Single replacements in a minibinder against a Streptosporangiales protein of peptidase inhibitor family I36

Target sequence: MRPLHLLVTSALVAGALAMPAASAEGAVAAPPPCHAHVCLWTGANYTGSVFTWWEGNGNVFVGGTHADNVGSFVANRGACFVDTADSEWNWHDRRRASDGDYSANYRGRFGHKMDRIAPARYC

Starting binder sequence: SAAETRARNRRRYDQLWDQYDETLDQLEALRRQGQGGSPAGRALEARLKDLERQLLVLQFKLFSIQ

Predicted starting complex, target first:
């Protein structure tokens, strides 16, 4: 729907051949390059602090800054996002990210729960 | 050598993750029985905190991830 997604902004449609500024509010921007297998940002729209991960790292804690606090992500390689310390006693809560997945707004989904990243086979 | 040390650290890291997940399984089983606050449950929680500290040290050594 990306071509039709610009309908909300008529002025932007008038400039449809011009690329909008990166991360402009009201426009859907392509995710930024991720020079790792997975990039996790604390903020929405790929803003804030970035955490990088490669499949060869295996299981890792995503750190205090990103634990329960992933606002957006890009996955160039499949991965398993894990919520290890669920207060409802469900430490098996996991979400697969497939090759090429991304989310500009992940906090309201699993980003507010995840605290660990692992290879995709773990999901 | 440095390569041998890294390989040993990586094996220990992977073993500790297995122990961490096993300990979580045990604690979850106690919690389902209403015994998460028991002495056994508290010991498992303490074990998880100890394993987490060890895993974080190795995580930093292996990947420079805090």
């Amino acid at each position: 729907m990306r071509p039709l997604h610009l309908l909300v902004t008529s002025a932007l449609v008038a400039g449809a051949l011009a690329m909008p500024a990166a991360s402009a509010e009201g426009a859907v921007a392509a995710p930024p390059p991720c020079h790792a297998h997975v990039c996790l940002w604390t903020g929405a729209n790929y803003t804030g602090s970035v955490f990088t991960w490669w499949e060869g790292n295996g299981n890792v804690f995503v750190g205090g800054t990103h634990a329960d606090n992933v606002g957006s992500f890009v996955a160039n390689r499949g991965a398993c996002f894990v919520d290890t310390a669920d207060s409802e006693w469900n430490w098996h809560d996991r979400r697969r990210a497939s090759d090429g997945d991304y989310s500009a707004n992940y906090r309201g989904r699993f980003g507010h729960k995840m605290d660990r990243i692992a290879p995709a086979r773990y999901c | 050598s440095a390569a041998e040390t890294r390989a040993r650290n990586r094996r220990r890291y992977d073993q500790l993750w297995d122990q961490y997940d096993e300990t979580l399984d045990q604690l979850e089983a106690l919690r389902r029985q209403g015994q998460g606050g028991s002495p056994a449950g508290r010991a498992l929680e303490a074990r998880l905190k100890d394993l987490e500290r060890q895993l974080l040290v190795l995580q930093f050594k292996l990947f420079s991830i805090q």

The 66-residue binder laid two helices across a site made largely of target loops. Target residues G56 to F61 formed its center, with F61 surrounded by side chains from both helices. The first helix also reached target W91 and R116, and the binder's tail rested on F51 in a target strand. All structures and outcomes here were computed rather than measured, with each verdict on binding drawn from a predicted score for the interface.

Round 1. R10S shortened an arginine in the binder's first helix that had hydrogen-bonded to the backbone of target G56. The variant ranked far worse than the start and was dropped. It could not be placed reliably on the target. Serine probably lacked the reach to donate the same hydrogen bond.

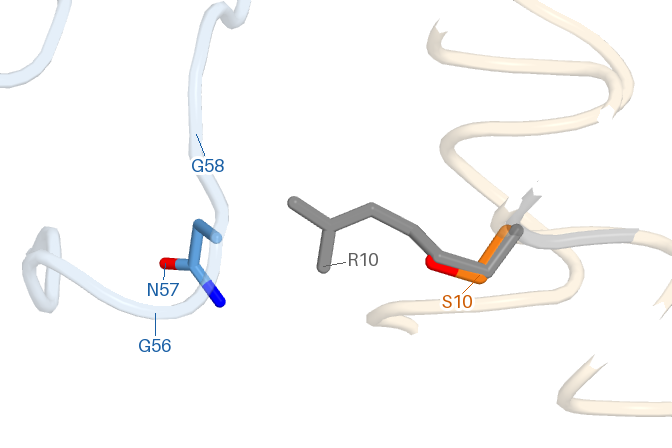
R10S is overlaid on the earlier pose near target G56, N57 and G58, with the old side chain gray, the new one orange and target residues blue. Here and below, any dashes link polar atoms that lie close in one sampled model; the text counts only contacts that most of the models share.

Round 2. Binder W17, in the first helix, had hydrogen-bonded to the backbone of target N59 and lain against N59, V60, F61 and R116. The replacement W17Y was predicted to weaken binding greatly and was not kept. No trustworthy complex emerged. Tyrosine is also aromatic, but its smaller ring presumably could not cover this surface while placing a donor at the backbone.

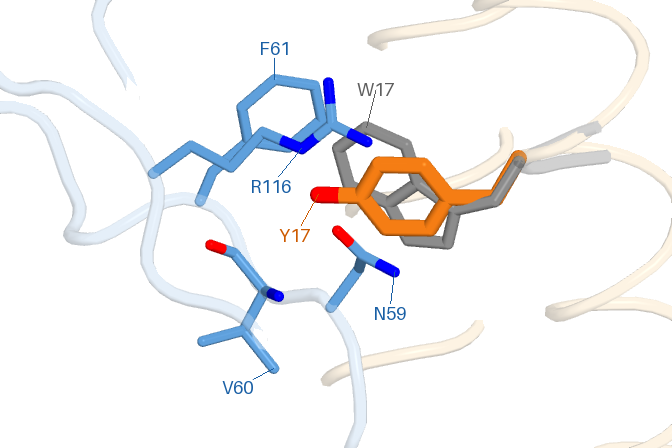
W17Y is shown on the earlier pose with target N59, V60, F61 and R116.

Round 3. Q66H changed the binder's last residue, which had only grazed target G63 and G64. The result was inferior by the score, so glutamine stayed. The histidine brushed target T52 and G63, and binder L24 gained contact with target H92. These small shifts did not explain the decline.

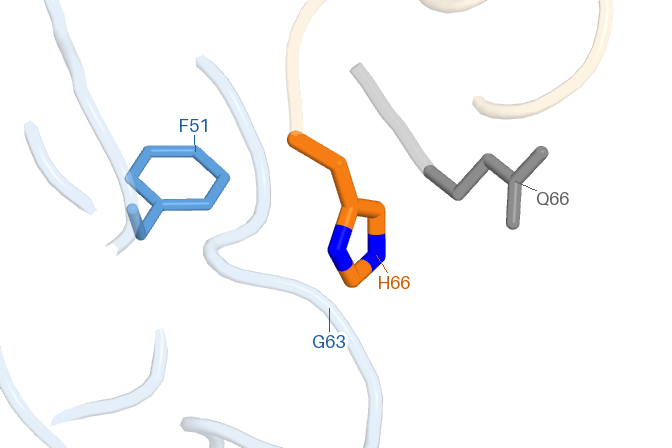
Q66H appears near target F51 and G63, with the old binder laid onto the new pose.

Round 4. Near the end of the second helix, binder F63 had rested against target N57 and V60. F63P ranked far worse and was discarded. The binder's position became uncertain. Proline removes the aromatic surface and lacks the backbone NH used in helical hydrogen bonding, and either loss could have mattered.

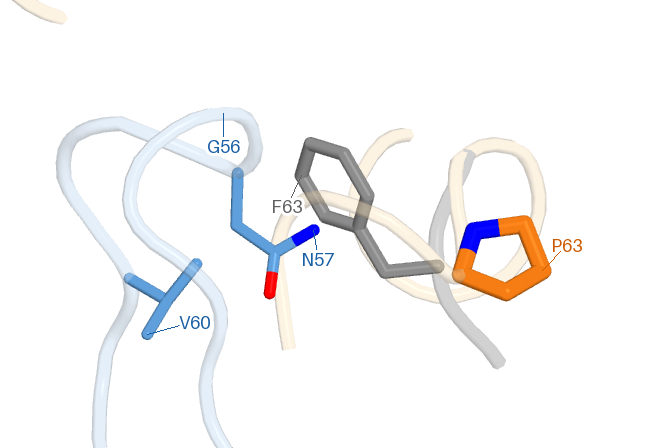
F63P is overlaid on the earlier pose beside target G56, N57 and V60.

Round 5. F63Q put a polar amide in place of the same ring over target N57 and V60. Predicted binding weakened sharply, and the replacement was rejected. There was no dependable bound arrangement. Since glutamine suits helices, loss of the nonpolar ring was a likelier cause than backbone disruption.

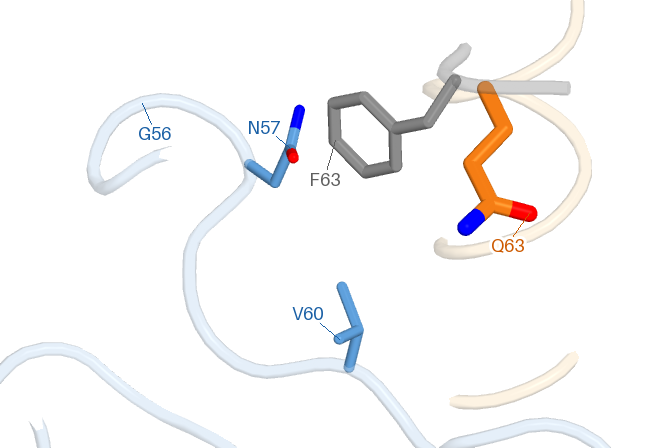
F63Q is shown with target G56, N57 and V60.

Round 6. I65L exchanged the binder tail residue that had leaned on target F51 for its isomer. It ranked worse and was set aside. Leucine held no lasting contact with the target, although binder L24 now met target H92, binder E28 hydrogen-bonded to the H92 backbone, and binder R32 touched target W91. Isoleucine's branching may have fitted F51 in a way that those gains could not offset.

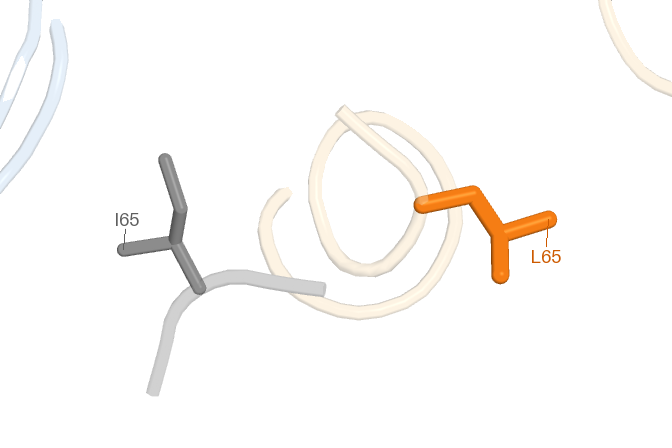
I65L is shown with the old binder laid onto the new pose and no target residue near enough to draw.

Round 7. Binder Y20, in the first helix, had sat against target F61. With Y20T, the design was far inferior by the score, and tyrosine was retained. The prediction did not settle on a credible complex. Threonine is short and less favorable in a helix, and it probably left the target's ring less well covered.

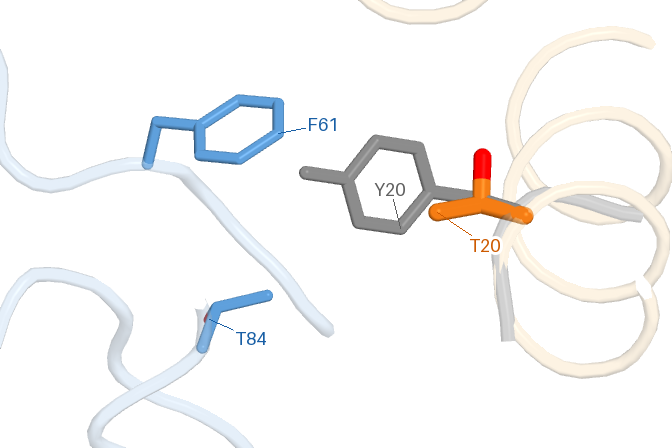
Y20T is placed on the earlier pose next to target F61 and T84.

Round 8. F63D introduced a carboxylate where the binder's phenylalanine had covered target N57 and V60. This was predicted to weaken binding severely and went no further. The variant had no reliable placement. A short, charged side chain is costly to strip of water and seemed a poor partner for the valine.

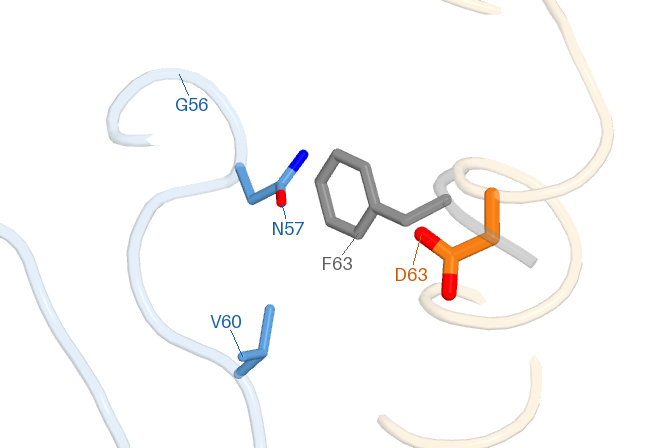
F63D is drawn on the earlier pose with target G56, N57 and V60.

Round 9. L56V trimmed a leucine in the binder's second helix that had pressed against target F61. The ranking was essentially unchanged, and the start remained the best design so far. Valine only skimmed F61, while binder L24 picked up target T84. Either the contact from position 56 contributed little or the new one compensated.

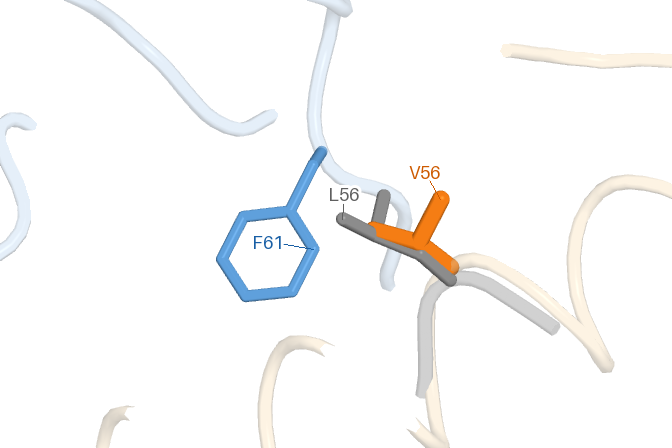
L56V is shown beside target F61.

Round 10. E28Q removed the charge from a first-helix glutamate that had lain against target W91. The variant ranked far worse and was abandoned. No convincing bound structure was obtained. Because the two side chains are almost the same size, the charge may have mattered, but the contacts did not show why.

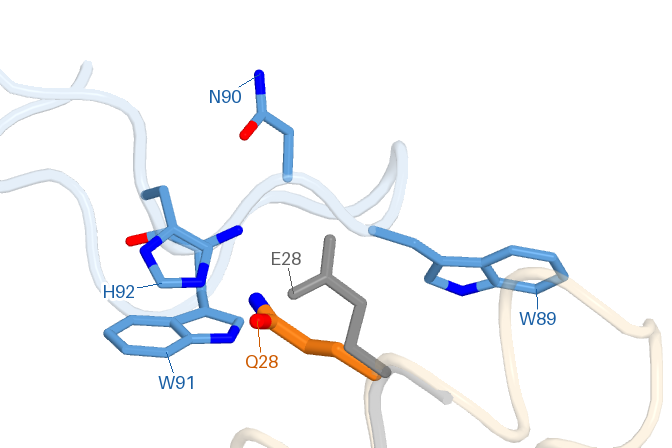
E28Q is overlaid on the earlier pose near target W89, N90, W91 and H92.

Round 11. Y20L substituted an aliphatic side chain for the binder tyrosine next to target F61. A large loss of binding was predicted, so the replacement was not adopted. The binding geometry was unresolved. Leucine is hydrophobic and favors helices, so this result and Y20T together suggested a need for tyrosine's reach or aromatic face.

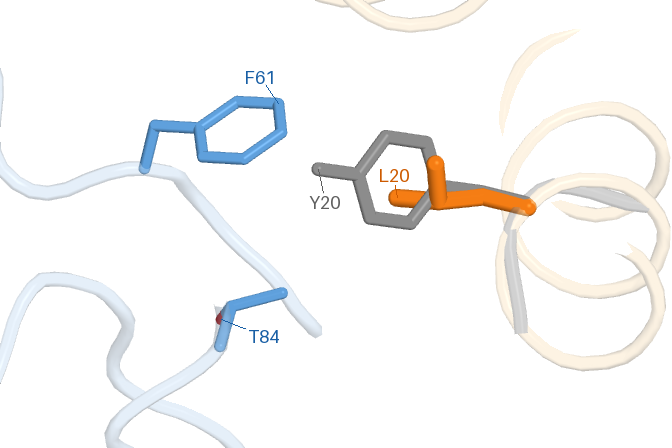
Y20L appears on the earlier pose with target F61 and T84.

Round 12. F63I placed a branched hydrophobic residue at the binder position that had touched target N57 and V60. It was inferior by the score and was not kept. Isoleucine still met N57 but lost V60, while binder R32 gained target W91. Its compact bulk apparently replaced only part of the ring's surface.

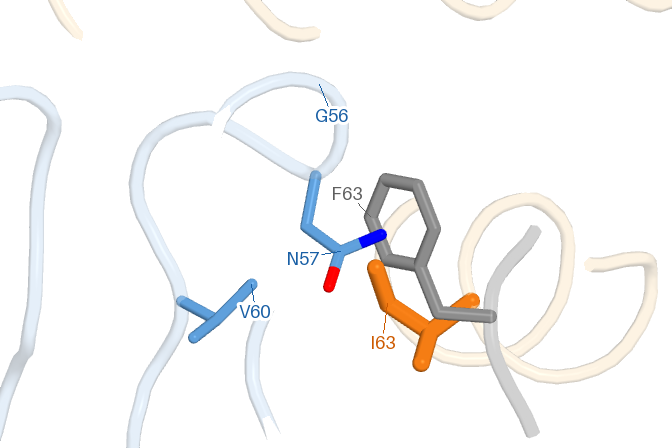
F63I is shown with target G56, N57 and V60.

Round 13. D21E lengthened the first-helix acid that had formed a salt bridge with target R116. Predicted binding stayed about level, and aspartate was retained. Glutamate paired with both R116 and R94 of the target, but binder W17 lost its contact with target V60. The gain and the loss may have cancelled.

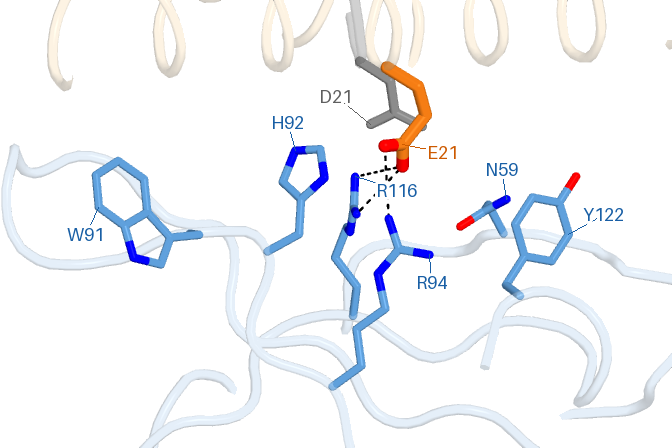
D21E is shown among target N59, W91, H92, R94, R116 and Y122.

Round 14. F63M swapped the binder's ring over target N57 and V60 for a long, flexible, nonpolar chain. The design ranked far worse, and phenylalanine stayed. Its placement on the target was unreliable. Hydrophobicity alone seemed insufficient here. With isoleucine the least damaging substitute, the position appeared to favor firmly shaped nonpolar bulk.

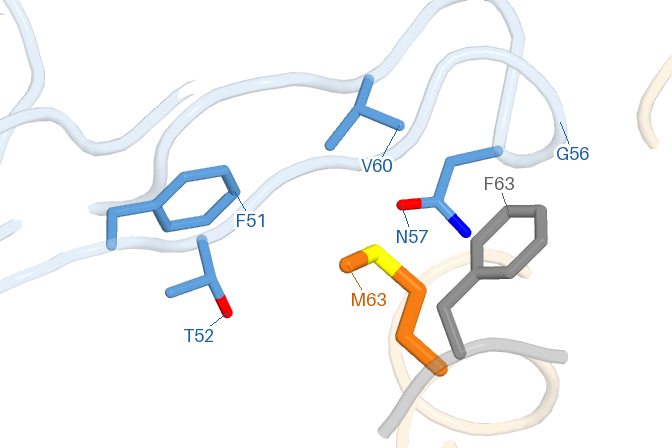
F63M is shown with target F51, T52, G56, N57 and V60.

Round 15. R10Y put a phenol in place of the binder arginine that had hydrogen-bonded to the backbone of target G56. It was far inferior by the score and was dropped. The complex was too uncertain to interpret. Tyrosine is longer than serine, but its rigid ring probably could not aim a donor as flexible arginine did, and both substitutes lacked the positive charge.

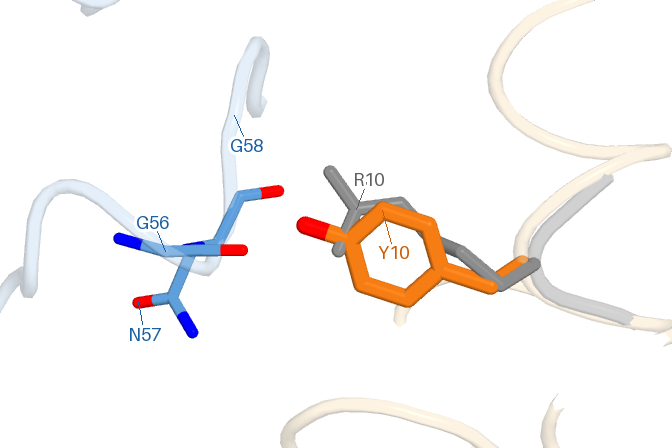
R10Y is laid onto the earlier pose near target G56, N57 and G58.

Round 16. R31K altered a residue late in the binder's first helix that had made no persistent contact with the target. The replacement was predicted to strengthen binding greatly, and this became the best design so far. Lysine hydrogen-bonded to the backbones of target S87 and N90 and lay against E88 and W91. Binder L24 also gained target T84 and D86, and binder L27 reached D86. The compact ammonium group probably fitted among the loop's carbonyls better than arginine's broad guanidinium, letting the helix settle against the loop.

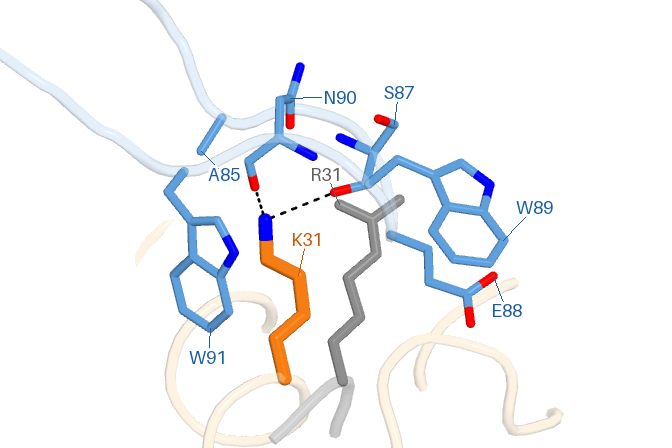
R31K is shown with target A85, S87, E88, W89, N90 and W91.

Round 17. R10Y was made in the design carrying K31, where binder R10 had hydrogen-bonded to the backbones of target G56 and N57. It ranked far worse than the best design so far and was rejected. Again no dependable complex was found. The contacts around K31 evidently could not make up for losing arginine at the other end of the helix.

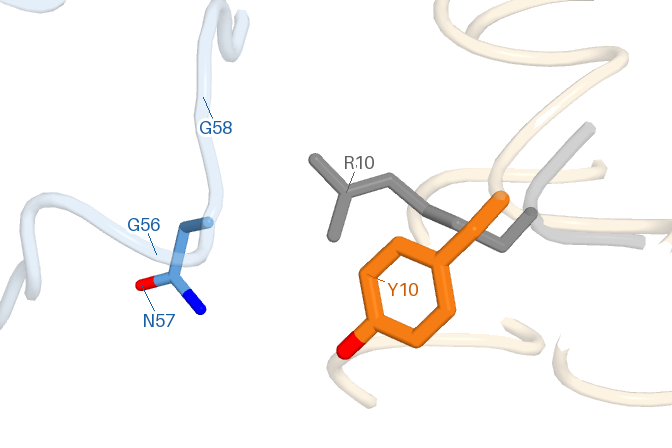
R10Y is shown beside target G56, N57 and G58.

Round 18. L24K put a charge at the first-helix position that now rested on target T84 and D86. Binding was predicted to be much weaker, so leucine was kept. The variant could not be positioned with any certainty. Although D86 offered an opposite charge, the cost of burying lysine and losing leucine's close fit probably outweighed the attraction.

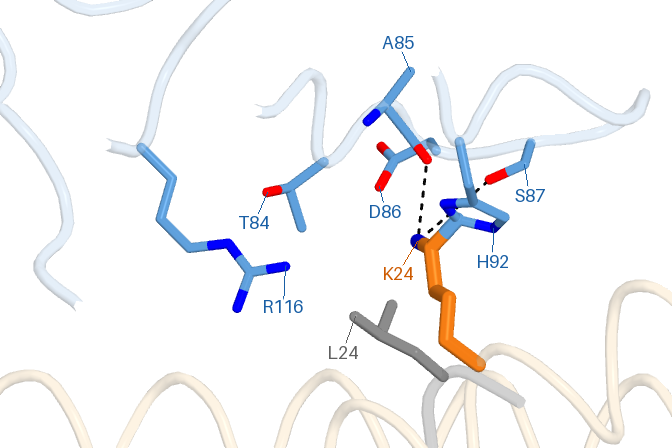
L24K is shown with target T84, A85, D86, S87, H92 and R116.

Round 19. E52K reversed the charge of a second-helix residue that had touched target F61 and sat close to the similarly charged target D86. The variant was superior by the score and became the best design so far. Lysine preserved the F61 contact without the unfavorable pairing of acids. No salt bridge to D86 appeared, so relief of repulsion was the likeliest reason.

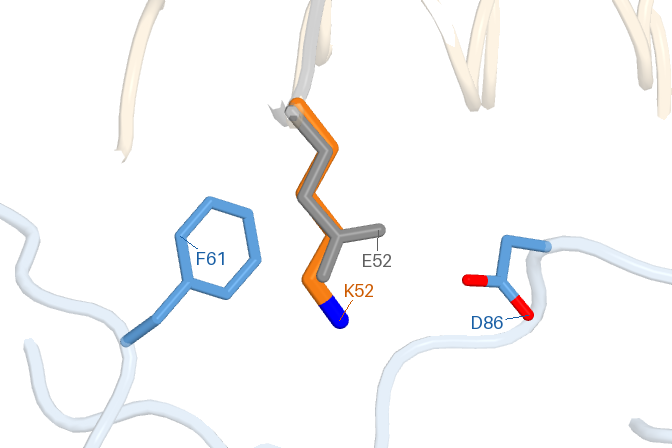
E52K is shown with target F61 and D86.

The best design overall carried R31K and E52K. It ranked far better than the start, and its interface was predicted with confidence.

Final binder sequence: SAAETRARNRRRYDQLWDQYDETLDQLEALKRQGQGGSPAGRALEARLKDLKRQLLVLQFKLFSIQ

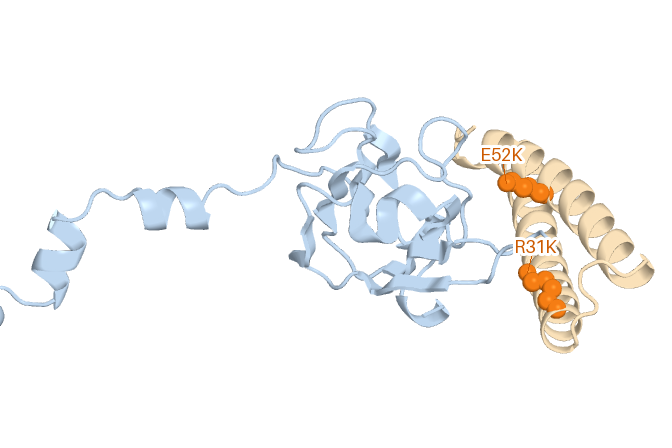
The whole final complex is shown with the target pale blue, the binder pale orange and the side chains that differ from the start as orange spheres.

Against this target, the predictions favored a binder that combined aromatic packing with hydrogen bonds to loop backbones. Along target G56 to F61, that meant arginine at binder position 10, tryptophan at 17, tyrosine at 20 and phenylalanine at 63. Binder Y13 and Q59 also bonded to this backbone but were never varied. At the loop from target T84 to W91, the preferred binder residues were lysine at 31, leucine at 24 and glutamate at 28, with lysine rather than glutamate at 52, near target D86. Either acid at binder position 21 served to pair with target R116, and position 56 tolerated valine. In the tail, isoleucine at 65 suited target F51, and glutamine was preferred to histidine at 66.

The predictions argued against shrinking or removing the binder's interface aromatics, replacing R10 with a neutral hydroxyl donor, putting lysine at 24, or leaving an acid beside target D86. They also discouraged treating similar residues as interchangeable, since W17Y, E28Q and I65L all ranked lower, while the equally conservative R31K gave the largest predicted gain.